Designing a nanobody against a Parabacteroides RelE/ParE family toxin

The target is a type II toxin-antitoxin system RelE/ParE family toxin from Parabacteroides, or possibly one domain of it.

Target sequence: METLTVRWNNDASDKFIELAQWFETHMGEKAANKFIEGIMHSIELLTTNPQLGFVEPELSGRSKQYRAIIEHKRYKIIYFVENDAIHIADIWNCLQDNSNSKIK

Starting nanobody, numbered sequentially along the chain: QVQLVESGGGLVQAGDSLRLSCAASGLTNGWLFEGWFRQAPGREREFVASIFSSGVIRYGTDSVKGRFAISRDNAKNTMYLQMNSLKPEDTAVYYCAALIPASDGDADLYWGQGTQVTVSS

In silico complex, binder last:
Amino acid sequence: METLTVRWNNDASDKFIELAQWFETHMGEKAANKFIEGIMHSIELLTTNPQLGFVEPELSGRSKQYRAIIEHKRYKIIYFVENDAIHIADIWNCLQDNSNSKIK
Amino acid sequence: QVQLVESGGGLVQAGDSLRLSCAASGLTNGWLFEGWFRQAPGREREFVASIFSSGVIRYGTDSVKGRFAISRDNAKNTMYLQMNSLKPEDTAVYYCAALIPASDGDADLYWGQGTQVTVSS
Repeated sequence: METLTVRWNNDASDKFIELAQWFETHMGEKAANKFIEGIMHSIELLTTNPQLGFVEPELSGRSKQYRAIIEHKRYKIIYFVENDAIHIADIWNCLQDNSNSKIK
Repeated sequence: QVQLVESGGGLVQAGDSLRLSCAASGLTNGWLFEGWFRQAPGREREFVASIFSSGVIRYGTDSVKGRFAISRDNAKNTMYLQMNSLKPEDTAVYYCAALIPASDGDADLYWGQGTQVTVSS
């Protein structure tokens, strides 16, 4: 099975770096390490199963059909599929308000 | 085009050391994150170690902490994983991964092809 390429929106790559630090600060070194492992594992699953996530209801009516995959009630990876690629649009901390997301 | 090539794997005995290399080419806009992951047959890919462009280093599991060391030669765009006191449980295909900025402000995730490390008892 061919794997899809993965492109990260700039805000998503920034959020990845921020959240690795956030989990360390608030939940310790092991939590940060599990976050890194979990993000990369979820993205690997998406490259062979792009429909794995659910259509994200909080982003209905936007310019893309955004999907989400949740990791153990801690964060959502927000993505869409376009041009044979997985586009990572944002990463939401499930315990915070995401109204400030730059997703259109 | 960005390309990641791992090298340095092989067959060794328990207690031996190996040094893995991940050479990155085609980097025109720097890098954000580089890491080592490993996958043994029948198991999920496991986070081993990472380095962020800030210099922050993280290790994935307690079983590798203190035995493995990640480093990067920024001039050569080459990441290393020094693996000491190897155990049969370290047997896996080791992959490097990199999140690399593109010219449009987005970033792309790249994986290498993997290098086999086999540790016999």

Nothing here is measured in a laboratory: every structure is computed, and every effect on binding is a prediction.

Step 1. F33L/F52A shrinks two aromatic residues of the binder. Phe33, in CDR1, rests against target Phe16, Ile36 and Met40, and Phe52, in CDR2, against target Ile17 and Ile36. Carrying F33L/F52A, the binder is predicted to bind far worse than the running best, which is still the starting design. The variant cannot be placed reliably on the target, so there are no new contacts to read. Smaller side chains probably leave this hydrophobic helical surface poorly covered, though we cannot say which mutation costs more. Both are dropped.

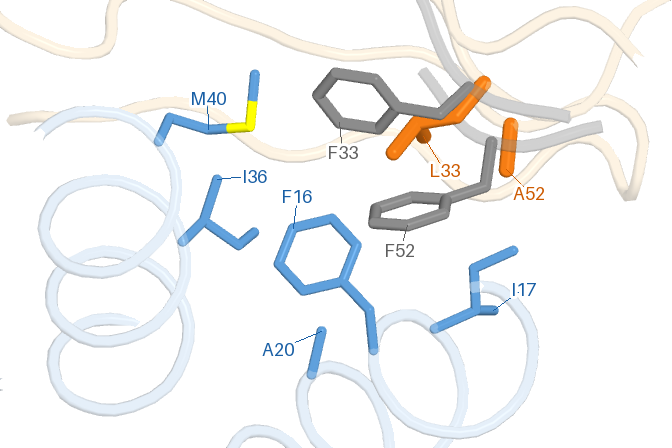
F33L/F52A near target Phe16, Ile17, Ala20, Ile36 and Met40, with old side chains in gray, new ones in orange and target residues in blue. In every panel, a dashed line is a polar contact in that particular model; the text follows the consensus of the predictions, so the two can differ.

Step 2. W31Y/Y59T changes binder Trp31 in CDR1, which has no lasting contact with the target, and Tyr59 in CDR2, whose backbone hydrogen-bonds to target Asn33. The W31Y/Y59T variant is predicted to be a better binder of the target than the running best. Tyr31 also stays out of steady contact, Thr59 keeps the backbone bond, and binder Leu99 loses touch with target Ser13. These contacts do not explain the gain. Both mutations are carried forward.

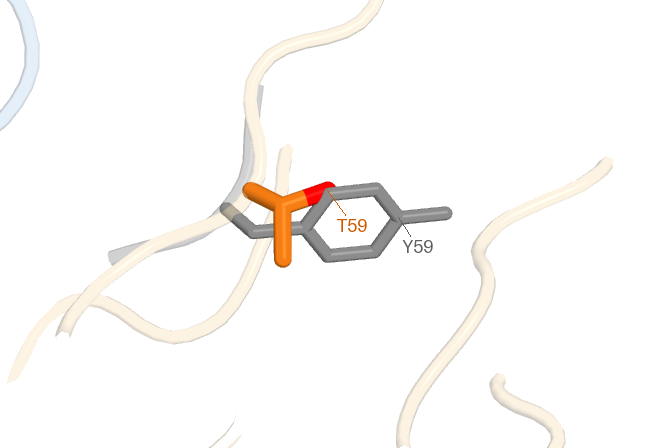
The Y59T site, with no target residue close enough to be drawn.

Step 3. L32M/R58W replaces binder Leu32 in CDR1, which only grazes target Ser13 and Ile17, and Arg58 in CDR2, which lies against target Glu24 and Ile36 and forms a salt bridge with Glu24. Should L32M/R58W be made, recognition of the target is expected to deteriorate sharply. No dependable binding arrangement emerges. Tryptophan is bulky and cannot pair with the charge of Glu24, which makes it the likelier cause, but Met32 may contribute. Neither is kept.

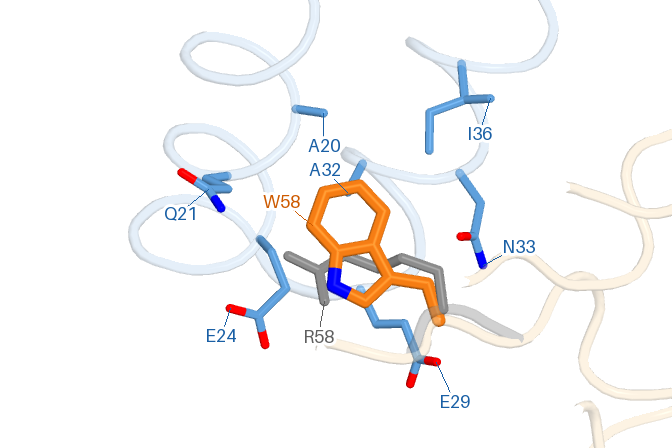
R58W with target Ala20, Gln21, Glu24, Glu29, Ala32, Asn33 and Ile36.

Step 4. S50D/F52W alters two CDR2 positions. Binder Ser50 brushes target Ile36, while Phe52 sits against target Ile17, Ala20 and Ile36. In the prediction, S50D/F52W seems to hurt binding badly. Trp52 keeps those partners and adds target Phe16, and binder Trp111 reaches target Met40, but binder Phe33 loses both Phe16 and Met40. The larger ring may displace Phe33, and Asp50 puts a charge beside hydrophobic Ile36, where shedding water would be costly. Both are discarded: a side chain can gain contacts while the design as a whole loses.

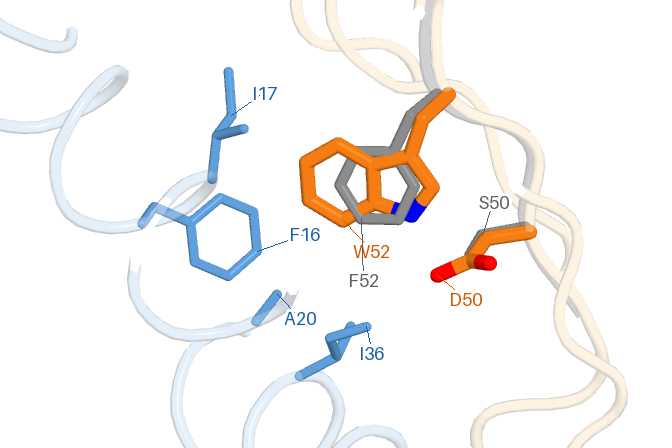
S50D/F52W with target Phe16, Ile17, Ala20 and Ile36.

Step 5. G105F/D108Y lies in CDR3, where binder Gly105 makes marginal contact with target Asn10 and Asp108 forms a salt bridge with target Arg7. With G105F/D108Y, predicted binding deteriorates greatly versus the running best. Tyr108 lies against target Thr5 and Arg7, and Phe105 forms a backbone-to-backbone hydrogen bond with Asn10. The neighbors adjust: the backbones of binder Asp104 and Asp106 bond to Asn10, and Asp106 pairs with Arg7 but gives up target Trp8 and its bond to the Asn10 backbone. The loop appears to settle into a less favorable shape, and the pair is rejected.

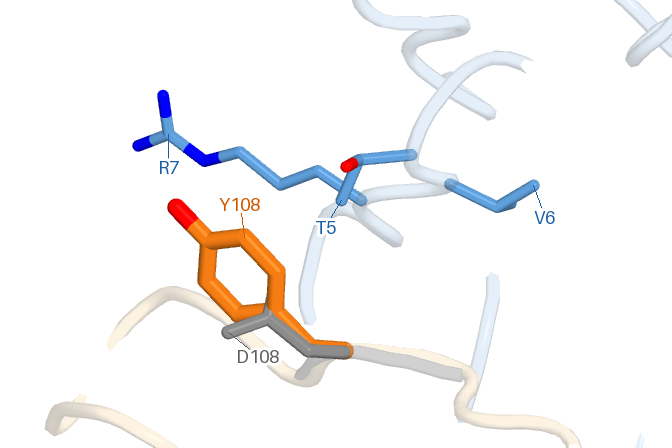
D108Y with target Thr5, Val6 and Arg7.

Step 6. G105L changes only binder Gly105, the residue that just reaches target Asn10. G105L probably leaves the binder holding the target less tightly, according to the prediction. Leu105 makes the same backbone bond as Phe105, and binder Asp106 again loses target Trp8 and its bond to the Asn10 backbone. A change at position 105 is therefore enough to rearrange the loop. Glycine allows backbone angles that other residues resist, and this turn may need them. Gly105 stays.

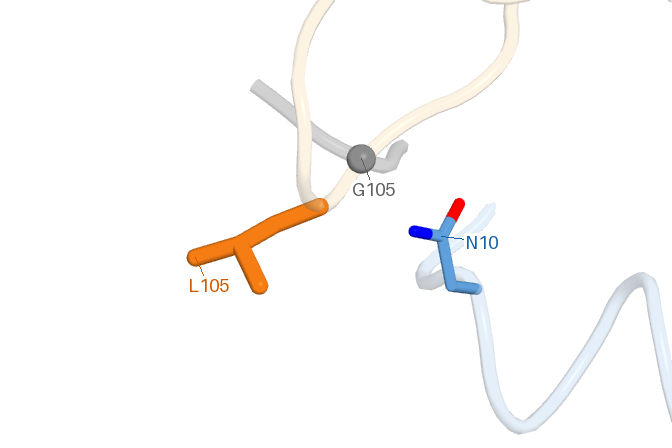
G105L beside target Asn10.

Step 7. F33Y/S50I adds a hydroxyl to binder Phe33, which contacts target Phe16, Ile36 and Met40, and enlarges binder Ser50, at the edge of target Ile36. Carrying F33Y/S50I, the binder is expected to bind much worse than the running best. Its position on the target becomes uncertain. The hydroxyl may be buried without a partner, or the branched isoleucine may crowd the nearby rings. Neither mutation is retained.

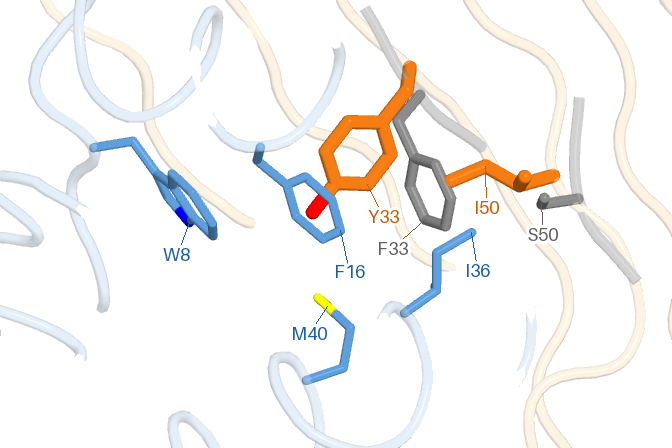
F33Y/S50I with target Trp8, Phe16, Ile36 and Met40.

Step 8. L109T changes a CDR3 residue. Binder Leu109 makes a backbone-to-backbone hydrogen bond with target Val6 and leans on Val6 and Met40. Toward this target, the L109T variant is computed to be a better binder than the running best. Thr109 keeps both interactions with Val6, gives up Met40 and gains a hydrogen bond to target Trp8. Elsewhere, binder Phe52 and Leu99 reach target Phe16, and binder Arg58 shifts its packing from target Glu24 to Ala20, while binder Glu44 leaves target His41. Threonine favors an extended backbone and carries a hydroxyl, so it plausibly suits pairing with the target's strand. L109T joins the running best.

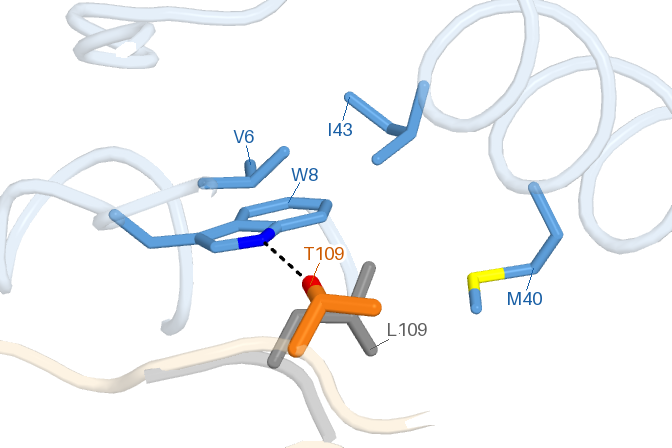
L109T with target Val6, Trp8, Met40 and Ile43.

Step 9. T59Y/D108Y restores tyrosine at binder position 59, whose backbone bonds to target Asn33, and replaces binder Asp108, which lies against target Arg7 in a salt bridge. Should T59Y/D108Y be made, predicted recognition of the target continues essentially unaltered. Tyr59 keeps the backbone bond. Tyr108 contacts target Thr5 and Arg7 and hydrogen-bonds to Arg7, while binder Asp106 takes up a salt bridge with that arginine, perhaps compensating. Tyr108 is thus tolerated here, which points toward Phe105 as the larger problem in step 5, although the backgrounds differ. The running best is unchanged.

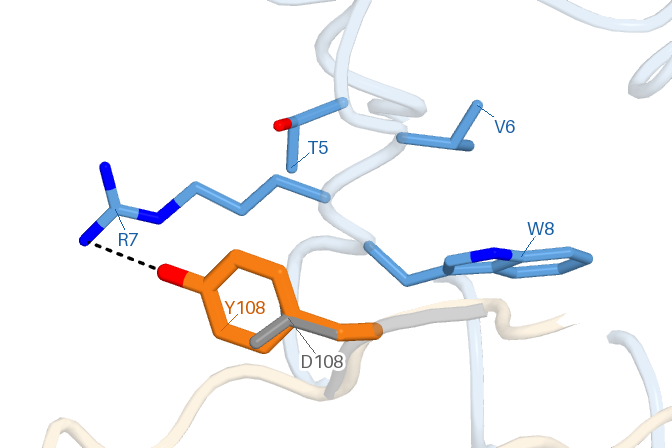
D108Y with target Thr5, Val6, Arg7 and Trp8.

Step 10. F33N/L99K puts polar side chains in place of binder Phe33, now against target Phe16 and Ile36, and binder Leu99 in CDR3, against target Trp8 and Phe16. F33N/L99K appears to do severe harm to predicted binding. No trustworthy complex is obtained. An amide and a charged amine would lose favorable interactions with water on entering this nonpolar patch, with little in return. Both are dropped.

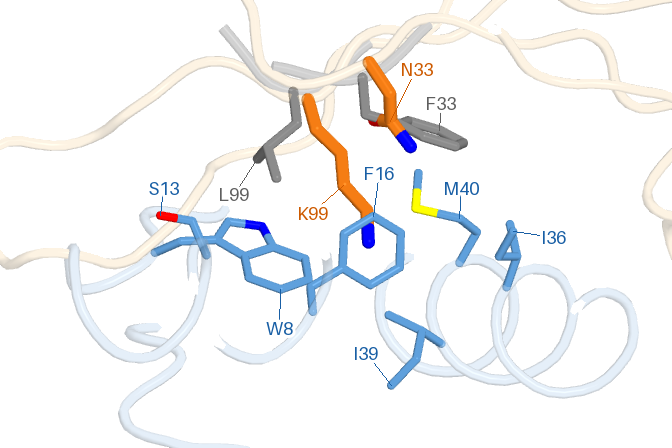
F33N/L99K laid onto the earlier design's pose, with target Trp8, Ser13, Phe16, Ile36, Ile39 and Met40.

Step 11. L99F/G105P enlarges binder Leu99, which meets target Trp8 and Phe16, and stiffens the loop at Gly105, lightly touching target Asn10. With L99F/G105P, modelled binding falls steeply versus the running best. Again the binder has no well-defined placement. Proline restricts the backbone, which fits the idea that position 105 needs glycine's freedom. Phe99 may also be too large, but this pair cannot establish that. Neither is carried forward.

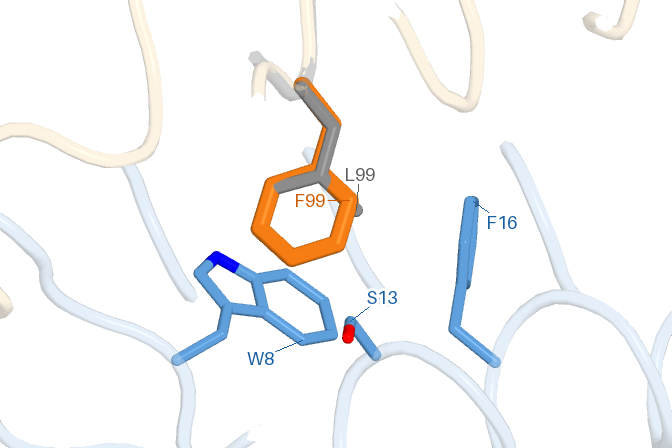
L99F laid onto the earlier design's pose, with target Trp8, Ser13 and Phe16.

Step 12. R58K/T59A changes adjacent CDR2 residues. Binder Arg58 touches target Ala20, hydrogen-bonds to Gln21 and forms a salt bridge with Glu24, and the Thr59 backbone bonds to target Asn33. R58K/T59A is predicted to loosen the binder's hold on the target. Lys58 finds no steady partner, and Ala59 only skims target Glu29 and Asn33. Positive charge alone seems insufficient at position 58, where arginine's longer reach and broad guanidinium group can engage several residues at once. The lost backbone bond at position 59 may matter too. Arg58 and Thr59 remain.

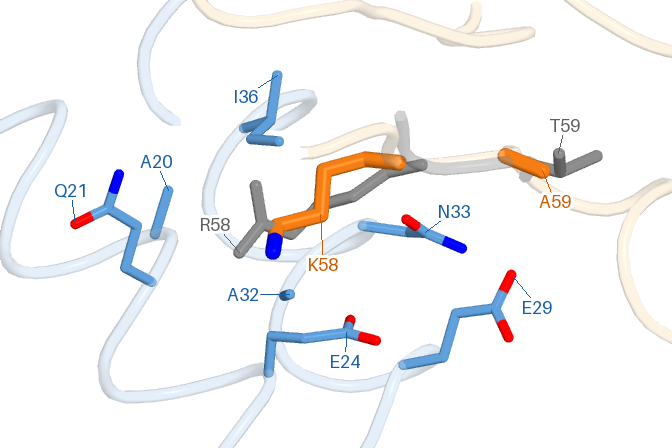
R58K/T59A with target Ala20, Gln21, Glu24, Glu29, Ala32, Asn33 and Ile36.

Step 13. D106L/D108E replaces two CDR3 aspartates. Binder Asp106 contacts target Arg7 and Trp8 and hydrogen-bonds to the Asn10 backbone, and Asp108 lies along Arg7 in a salt bridge. Carrying D106L/D108E, the binder is predicted to bind better than the running best. Leu106 rests on target Arg7 and Asn9, and Glu108 preserves the salt bridge. Binder Ala107 now nestles against target Trp8, and binder Leu99 reaches target Met40. The loop may sit more snugly, with leucine covering the nonpolar stem of the arginine and glutamate meeting its charged tip. Both mutations are kept.

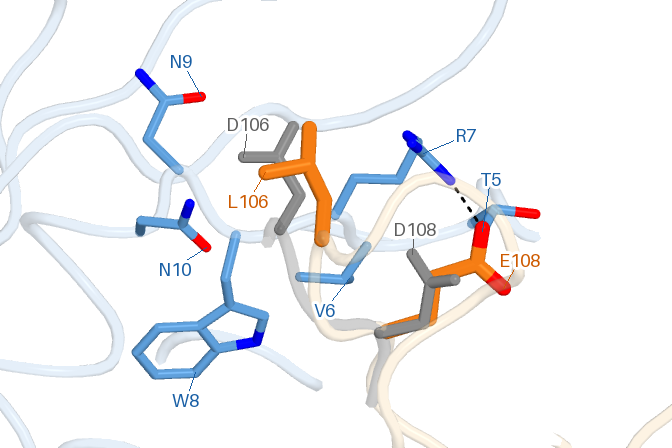
D106L/D108E with target Thr5, Val6, Arg7, Trp8, Asn9 and Asn10.

Step 14. L99I/L106D swaps binder Leu99, against target Trp8, Phe16 and Met40, for its isomer, and returns binder Leu106, against target Arg7 and Asn9, to aspartate. The L99I/L106D variant is predicted to be about as good a binder as the running best. Ile99 keeps Trp8 and Phe16 but not Met40. Asp106 contacts Trp8, binder Ala107 loses its packing there, and binder Asp62 gains a salt bridge with target Lys30. Unless opposing effects cancel, position 99 accepts a similar aliphatic residue and Leu106 is dispensable. The running best stands.

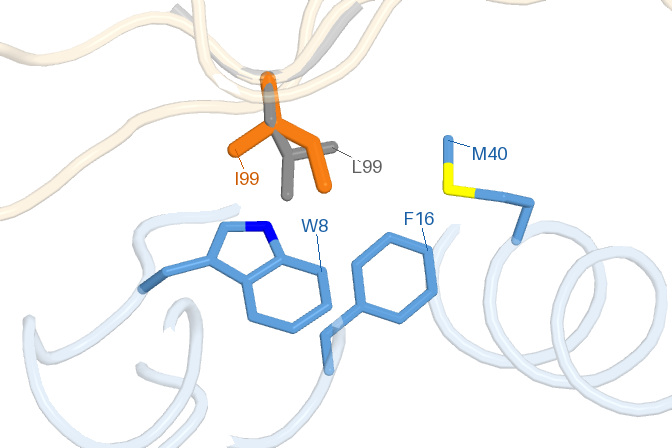
L99I with target Trp8, Phe16 and Met40.

Step 15. E108D shortens binder Glu108, which lies against target Arg7 and pairs with its charge. E108D probably leaves predicted binding about as tight as before. Asp108 keeps both interactions, although binder Leu99 trades target Phe16 and Met40 for Ser13, and binder Ala107 loses its packing against target Trp8. Either acid seems to serve. Since neither this reversal nor the one in step 14 clearly erases the gain of step 13, we cannot assign that gain to one mutation. Glu108 is retained.

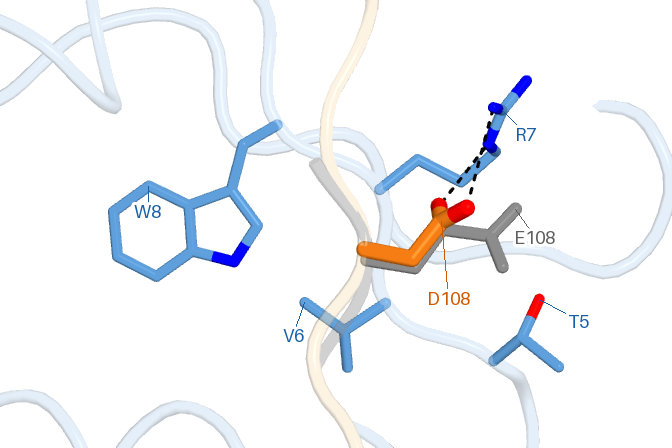
E108D with target Thr5, Val6, Arg7 and Trp8.

Step 16. L32R/L99G adds a charge at binder Leu32, which scarcely meets target Ser13, and removes the side chain of binder Leu99, which contacts target Trp8, Phe16 and Met40. Should L32R/L99G be made, recognition of the target is expected to deteriorate greatly. Arg32 lies against target Asn10 and forms a salt bridge with Asp14, but Gly99 has no steady contact and binder Phe33 loses target Ile36. A salt bridge at the rim probably cannot repay a gap in the hydrophobic center. Both mutations are rejected.

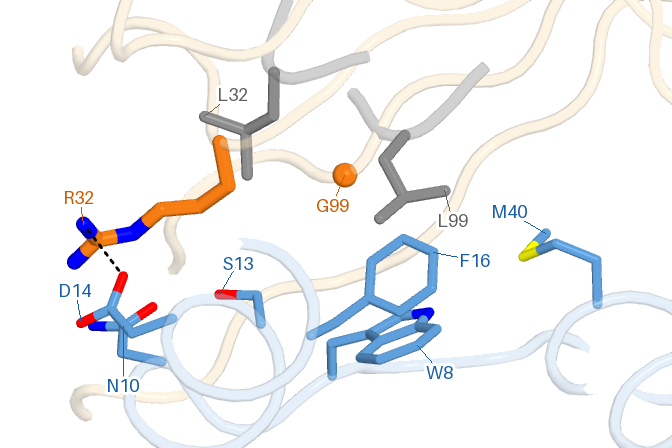
L32R/L99G with target Trp8, Asn10, Ser13, Asp14, Phe16 and Met40.

The best design overall is that of step 13, carrying W31Y/Y59T/D106L/D108E/L109T. It is predicted to bind far better than the starting nanobody, with a confidently modelled interface.

Final sequence: QVQLVESGGGLVQAGDSLRLSCAASGLTNGYLFEGWFRQAPGREREFVASIFSSGVIRTGTDSVKGRFAISRDNAKNTMYLQMNSLKPEDTAVYYCAALIPASDGLAETYWGQGTQVTVSS

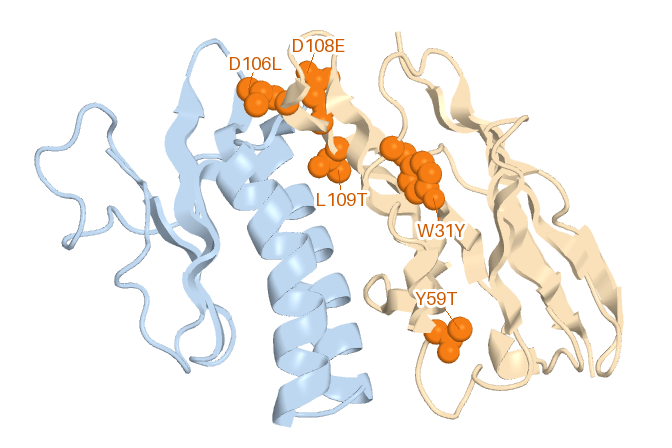
The whole final complex, with the target in pale blue, the binder in pale orange and the side chains that differ from the start as orange spheres.

The predictions favor a binder that covers the hydrophobic surface formed by target Trp8, Phe16, Ile17, Ile36 and Met40. This calls for phenylalanine at binder positions 33 and 52 and leucine or isoleucine at 99, though the evidence comes from paired mutations. Framework Phe37, Phe47 and Trp111 extend the cover but are untested.

Along the target's strand, the predictions favor backbone pairing from binder positions 107 and 109 to target Trp8 and Val6. Threonine at 109 is the one gain traced to a single mutation, and glycine is preferred at 105. Target Arg7 is met by binder Asp104 and by either acid at 108, with tyrosine tolerated at 108 when Asp106 is present. On the helical side, binder Arg58 engages target Gln21 and Glu24, the backbone at position 59 bonds to target Asn33, and binder Lys65 pairs with target Glu29.

The changes to avoid, on these predictions, are shrinking the central hydrophobic side chains or making them polar, adding bulk or charge around binder positions 50 and 52, replacing Arg58, and putting a large or rigid residue in place of Gly105.